The target was a DUF3820 family protein from Bacteroidota.

Target sequence: MNKEILIEIVQTKMPFGKYKGVTIADIPVHYLEWFKSKGFPQGKLGILLSTTLEIKSNGLEEIIYNLKKLYGNKD

Starting nanobody, numbered sequentially along the chain: QVQLVESGGGLVQAGGSLRLSCAASGIISSILAMGWYRQAPGKERELVAGILIFNGLTYYADSVKGRFTISRDNAKNTVYLQMNSLKPEDTAVYYCAAFSLASGPRFYWGQGTQVTVSS

Predicted complex (target, then binder):
Amino acid sequence: MNKEILIEIVQTKMPFGKYKGVTIADIPVHYLEWFKSKGFPQGKLGILLSTTLEIKSNGLEEIIYNLKKLYGNKD
Amino acid sequence: QVQLVESGGGLVQAGGSLRLSCAASGIISSILAMGWYRQAPGKERELVAGILIFNGLTYYADSVKGRFTISRDNAKNTVYLQMNSLKPEDTAVYYCAAFSLASGPRFYWGQGTQVTVSS
């Protein structure tokens, strides 16, 4: 479901690479831009990464902060 | 495919009020967020206020908190920006924006409406 993508970016950990174990929403923009230039992975992970890049590129970081408060993992 | 039509801009004296409207059409079920950005001459476009569609969570830039209110008509896919206590520094072109997943994550933009606040 489309709304679940916003919740998932604050709950899902990167499964590999330099930011393995980091919540997708916390991955720096420059790494997401590098991923875009290389091509995002197929499937859900690619959707999560590209959604996060679009949010950060359009100045919506405060929305990410609020989503983390509401839906983020607690430990 | 999302289309956004803004209305409500104009010229107003400092201390006055305006209400902006933005109607969305097209593939509306994929819209996750709507909001208002503004761009003053010589400045970068900035987010003013936003609302998440699924839970109504709102965001406001610090410069407009307490003066501007974003709201949504649940039945009409329309968002509003009530702008009170307007100041000359609020002068800008105001753009409606929608964030949608219909063809991958993407922002859609309206054409903008001019707001001018005179002293």

All structures and changes in binding described here came from computation, not from experiment.

## L32W in CDR1

The L32W mutation was predicted to weaken binding. In the starting design, which served as the first template, Leu32 rested against the target's Asn2 and Leu6. The mutant could not be placed reliably on the target, so its contacts are unknown. Tryptophan is also hydrophobic, but its rigid double ring may have been too bulky for the space that leucine occupied.

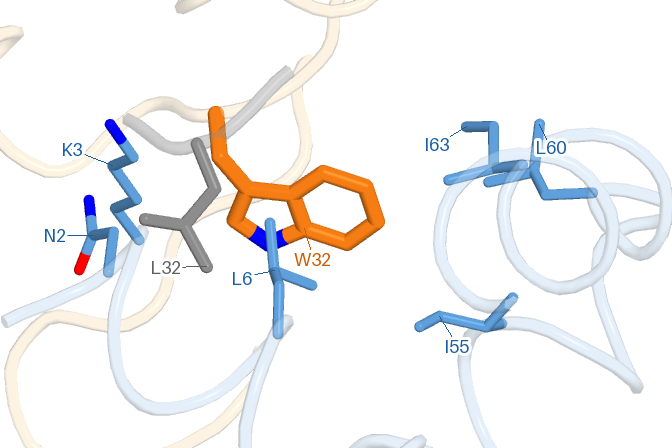
L32W near the target's Asn2 and Leu6, with the old side chain in gray, the new one in orange and target residues in blue. Dashes in these pictures mark polar contacts in a single prediction; the text follows the consensus of the predictions, so the two can differ.

## F54D in CDR2

F54D was predicted to be deleterious. The template's Phe54 lay against Lys3, Ile7 and Tyr71 of the target, whereas the aspartate mutant had no dependable binding mode. A nearby lysine might seem to invite an acidic partner, but pairing the charges was probably a poor substitute for a broad ring covering nonpolar surface.

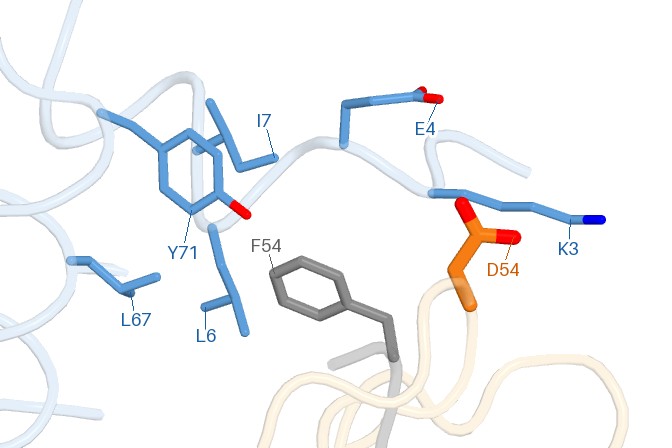
F54D beside target residues Lys3, Leu6, Ile7, Leu67 and Tyr71.

## P105G in CDR3

Predicted binding fell sharply with P105G. Pro105 had sat against the target helix bearing Ser50, Thr51 and Glu54, and the mutant's position on the target was uncertain. Proline offers a compact nonpolar surface and also restricts the backbone. Glycine does neither, so the mutation may have cost both a contact and the shape of the loop.

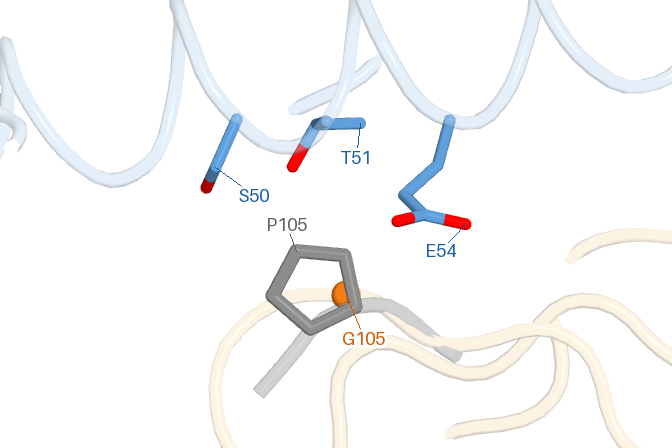
P105G opposite the target's Ser50, Thr51 and Glu54.

## F99T in CDR3

Replacing Phe99 with threonine (F99T) was predicted to weaken binding greatly. The phenyl ring had covered the target's Thr51, Glu54 and Ile55, and no trustworthy complex emerged without it. Threonine is short and partly polar, and it probably lacked the reach and hydrophobic surface to fill this site.

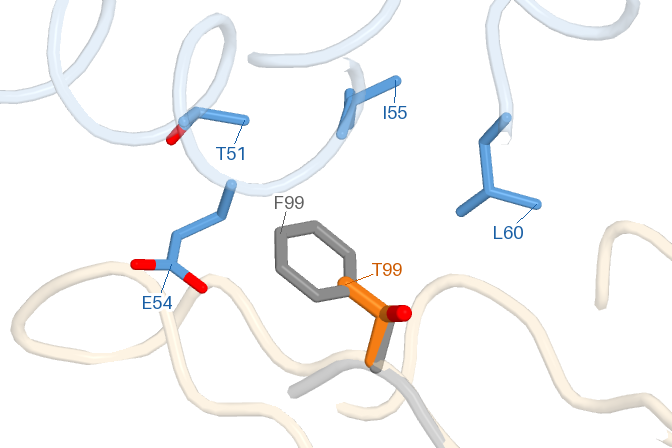
F99T laid onto the template's pose, with target residues Thr51, Glu54, Ile55 and Leu60.

## L52I/F54S/P105G/F107Y in CDR2 and CDR3

The combined mutant L52I/F54S/P105G/F107Y was predicted to be strongly deleterious, and its binding mode was unresolved. In the template, Leu52 met the target's Ile63 and Leu67, while Phe107 lay across the target's Glu54, Asn58 and Leu60. The mutant also gave up the rings of Phe54 and Pro105. P105G had been very damaging alone and might account for the result, so little could be learned about the conservative changes at 52 and 107.

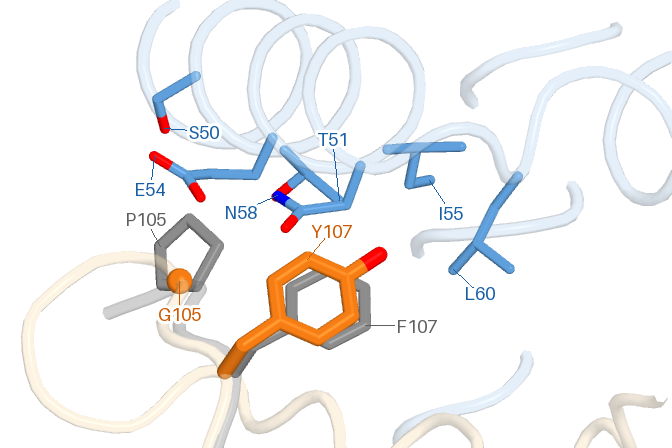
F107Y and P105G along the target surface that includes Ser50, Thr51, Glu54, Asn58 and Leu60.

## A33I in CDR1

A33I was predicted to strengthen binding substantially. Ala33 had made no consistent contact, but isoleucine reached the target's Ile55, Leu60 and Ile63. The larger side chain apparently filled unused space over a hydrophobic patch, where burying nonpolar surface is favorable.

Elsewhere, the binder's Pro105 picked up the target's Ile47. The binder's Asn55 lost its hydrogen bond to the target's Tyr71, and Phe99 lost touch with the target's Ile55, but the new packing seemed to outweigh these losses. This mutant became the template.

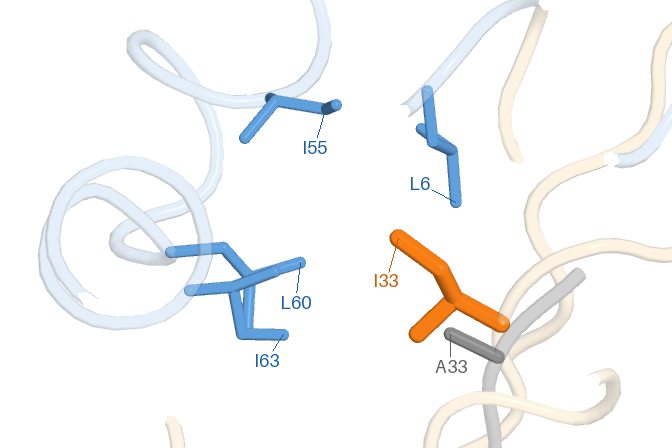
A33I among the target's Leu6, Ile55, Leu60 and Ile63.

## I33H/L57I/L101K/F107L across the CDRs

A large loss of binding was predicted for I33H/L57I/L101K/F107L, which yielded no credible placement. Histidine put a polar ring where Ile33 had met the hydrophobic patch, and lysine brought a charge where Leu101 had touched the target's Asn2 and Ile5. The other mutations reshaped the side chains facing the target's Asn66 (binder position 57) and its Glu54, Asn58 and Leu60 (position 107). Polarity at nonpolar contacts was a plausible cause, though no single mutation could be blamed.

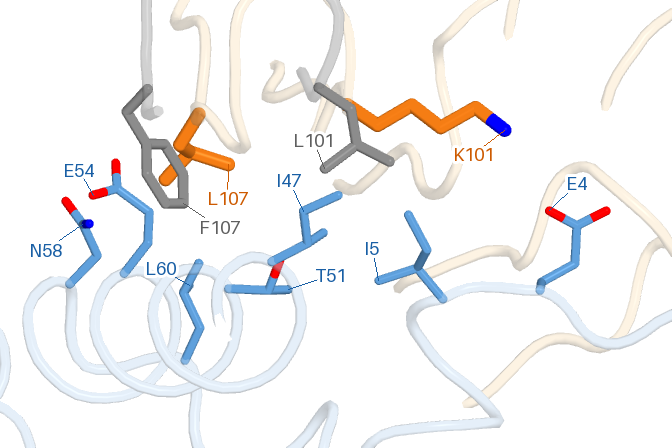
F107L and L101K with target residues including Ile5, Ile47, Glu54, Asn58 and Leu60.

## L101A in CDR3

Shortening Leu101 to alanine (L101A) was predicted to weaken binding. Leucine had leaned on the target's Asn2 and Ile5, whereas alanine only grazed its Ile5 and Thr51. The binder's Ser30 also lost a hydrogen bond to the target's Asn2, and Phe54 and Pro105 parted from the target's Ile7 and Ile47, respectively. Although Phe99 regained the target's Ile55, the pattern suggested that leucine's bulk had helped to seat the neighboring loops.

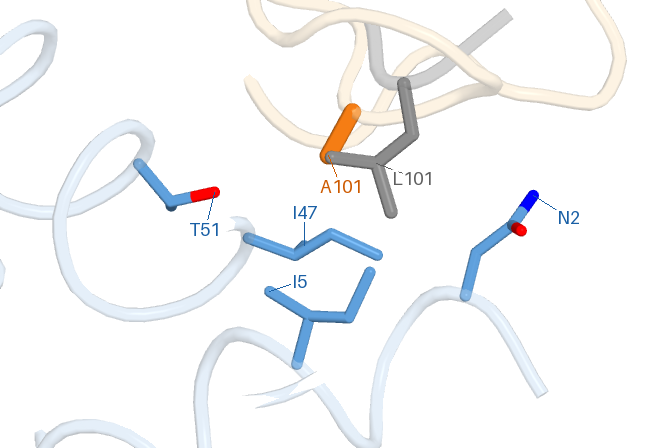
L101A near Asn2, Ile5, Ile47 and Thr51 of the target.

## S29G/L32I/L52Q/L57T in CDR1 and CDR2

S29G/L32I/L52Q/L57T was predicted to be deleterious. The CDR1 contacts changed little: Gly29 brushed the target's Asn2 as serine had, and Ile32 kept the target's Asn2 and Leu6. Gln52 retained the target's Ile63 and added its Leu6, but this placed a polar amide among hydrocarbon side chains. Thr57 no longer reached the target's Asn66.

Phe54 also lost the target's Tyr71, while Phe99 recovered the target's Ile55. The CDR2 changes offered the likelier explanation, although they were not tested separately.

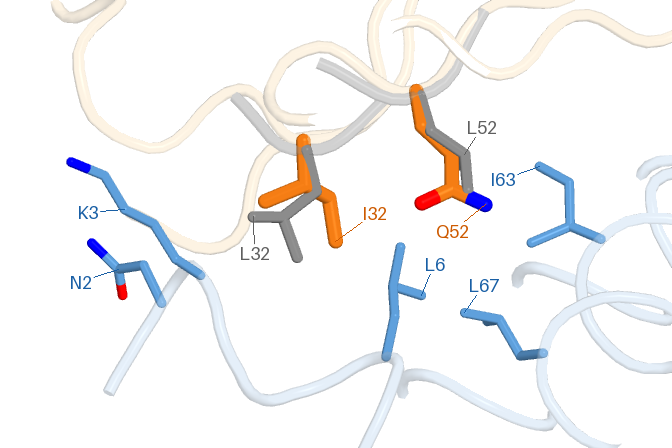
L52Q and L32I beside the target's Asn2, Leu6, Ile63 and Leu67.

## P105L in CDR3

For P105L, the prediction was much weaker binding. Proline in this template touched the target's Ile47, Ser50 and Thr51, and leucine kept only Ile47. Since both a smaller and a larger residue had fared badly here, the site appeared to depend on proline's particular shape or backbone constraint more than on hydrophobicity alone.

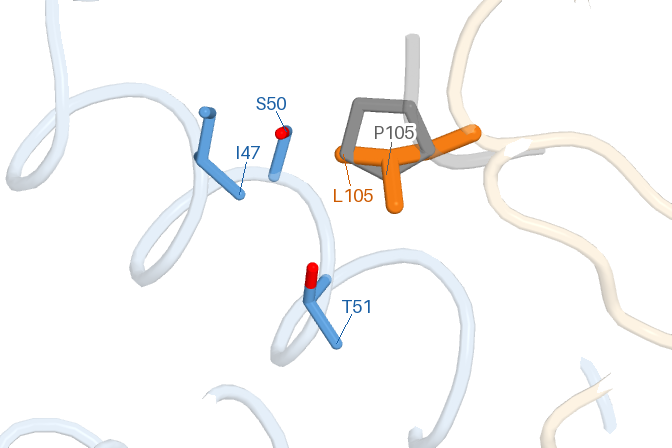
P105L facing the target's Ile47, Ser50 and Thr51.

## I28T/S29N/L57R/F99L across the CDRs

The mutant I28T/S29N/L57R/F99L was predicted to strengthen binding. Position 28 stayed clear of the target, and Asn29 gave up serine's glancing contact with the target's Asn2. At 57, arginine lay against the target's Leu70, where leucine had instead touched Asn66. Arginine's long aliphatic stem can pack in this way while its charge stays in water.

Leu99 met the target's Glu54 and Ile55, in place of phenylalanine's Thr51 and Glu54. Unlike threonine, leucine preserved a sizable hydrophobic side chain, suggesting that this site did not need an aromatic ring. The gain could not be assigned to any one mutation, and all four were carried into the new template.

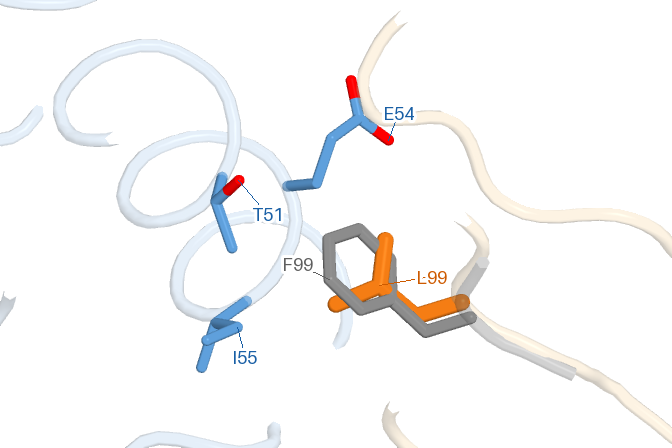
F99L against Thr51, Glu54 and Ile55 of the target.

## L52Y in CDR2

L52Y was predicted to be highly deleterious. Leu52 had nestled among the target's Leu6, Ile63 and Leu67. Tyrosine kept Leu6 and Leu67, exchanged Ile63 for Leu70, and formed a hydrogen bond to the backbone of Leu67.

The larger ring seemed to shift the rest of the interface. The binder's Ile33 left the target's Ile55 and Leu60 for Leu6, and framework Tyr37 lost its hydrogen bond to the backbone of the target's Asn58. New contacts from Tyr37 to the target's Leu60 and from the binder's Leu47 to the target's Glu62 evidently did not compensate. A local hydrogen bond can come at the expense of the overall fit.

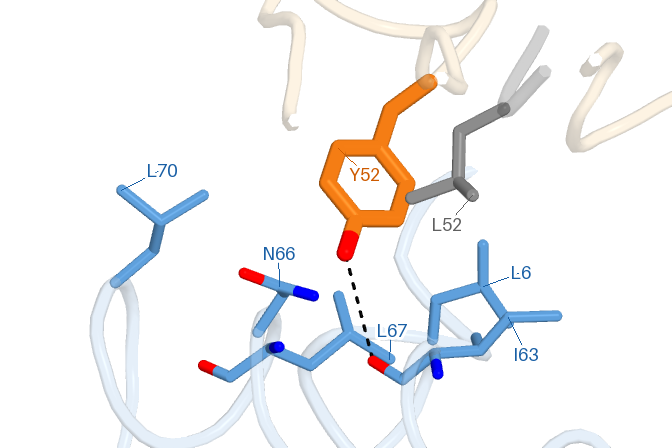
L52Y among target residues Leu6, Ile63, Asn66, Leu67 and Leu70.

## F54V in CDR2

Weaker binding was predicted for F54V. Phe54 had spanned the target's Lys3, Leu6, Leu67 and Tyr71, but valine reached only Lys3. Ile33 gained a contact with the target's Leu6, apparently too little to make up the difference. Together with F54D, this suggested that the position needed size as well as nonpolar character.

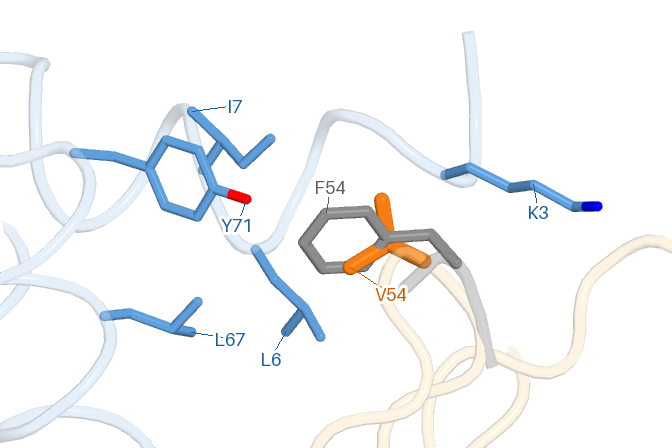
F54V with the target's Lys3, Leu6, Ile7, Leu67 and Tyr71.

## F107N in CDR3

Exchanging Phe107 for asparagine (F107N) was predicted to weaken binding. The new amide touched the target's Asn58 and formed a hydrogen bond with it, but the ring's contacts with the target's Glu54 and Leu60 disappeared. Ile33 again moved from the target's Ile55 and Leu60 to Leu6, and the binder's Tyr59 lost the target's Glu62. Because water competes for exposed hydrogen bonds, the new one probably repaid little of the lost packing.

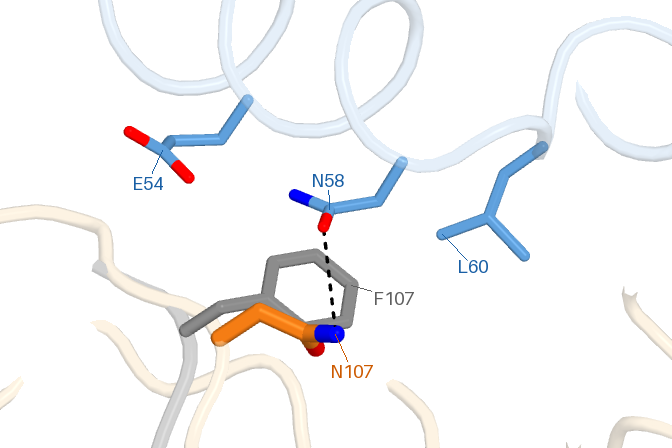
F107N beside the target's Glu54, Asn58 and Leu60.

## S103G in CDR3

S103G was predicted to be beneficial. Neither serine nor glycine made lasting contact with the target. Elsewhere, Ile33 traded the target's Ile55 for Leu6, Phe54 gained the target's Glu4, and Leu101 lost the target's Ile5. These exchanges did not clearly explain the gain, though glycine may have let CDR3 adopt a less strained turn. The mutant was kept as the template.

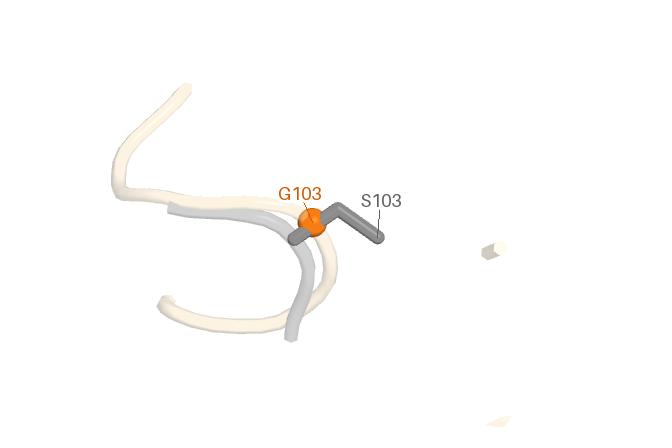
S103G, with no target residue close enough to be drawn.

## L32F/F54L/N55T/L99P across the CDRs

L32F/F54L/N55T/L99P was predicted to weaken binding severely, and no reliable complex was obtained. In the template, Leu32 contacted the target's Ile5 and Leu6, Phe54 covered its Glu4, Leu6, Ile7, Leu67 and Tyr71, and Asn55 just skimmed its Tyr71. Leu99 rested on the target's Glu54 and Ile55. Added bulk at 32 and a smaller residue at 54 echoed earlier losses, and proline at 99 may have distorted the base of CDR3, but these effects could not be separated.

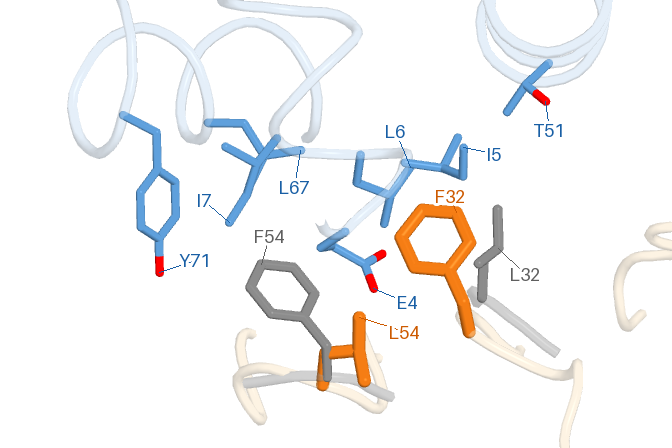
L32F and F54L laid onto the template's pose, near target residues Ile5, Leu6, Ile7, Leu67 and Tyr71.

## The resulting design and the target's preferences

The best design carried I28T/S29N/A33I/L57R/F99L/S103G. It was predicted to bind much more strongly than the starting nanobody, with a confidently modelled interface.

Final sequence: QVQLVESGGGLVQAGGSLRLSCAASGITNSILIMGWYRQAPGKERELVAGILIFNGRTYYADSVKGRFTISRDNAKNTVYLQMNSLKPEDTAVYYCAALSLAGGPRFYWGQGTQVTVSS

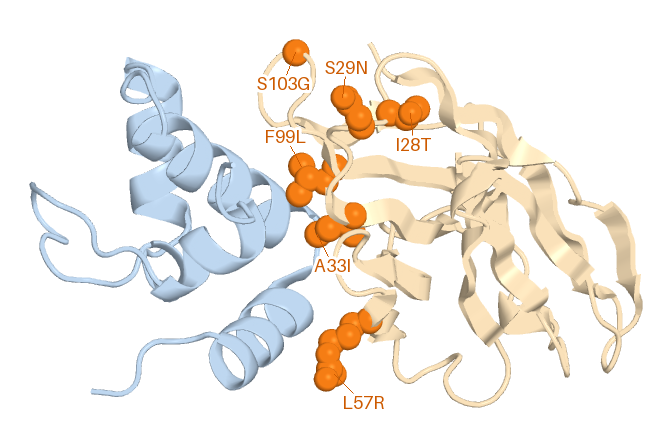
The final complex, with the target in pale blue, the binder in pale orange and side chains that differ from the start as orange spheres.

The predictions favored closely fitted hydrophobic side chains on the target's largely helical face. At the center, binder Ile33 and Leu52 shared the target's Leu6 and Ile63, with Leu52 also reaching Leu67 and Leu32 covering Ile5 and Leu6. Large aromatic rings were preferred at binder position 54, over the target's Leu6, Ile7, Leu67 and Tyr71, and at 107, over its Glu54, Asn58 and Leu60. Position 99 suited a sizable nonpolar residue such as leucine, and 105 suited proline against the target's Ile47, Ser50 and Thr51. Leucine was preferred to alanine at 101, and glycine to serine at 103.

Around this core, binder Arg57 met the target's Leu70, and Tyr59 lay on its Glu62, Ile63 and Asn66. The framework contributed Leu47 against the target's Leu60 and a hydrogen bond from Tyr37 to the backbone of the target's Asn58, though positions 37, 47 and 59 were never varied. The predictions argued against larger rings at 32 or 52, small or polar replacements at 54, 99 or 107, replacing Pro105, and giving up broad packing for an isolated hydrogen bond.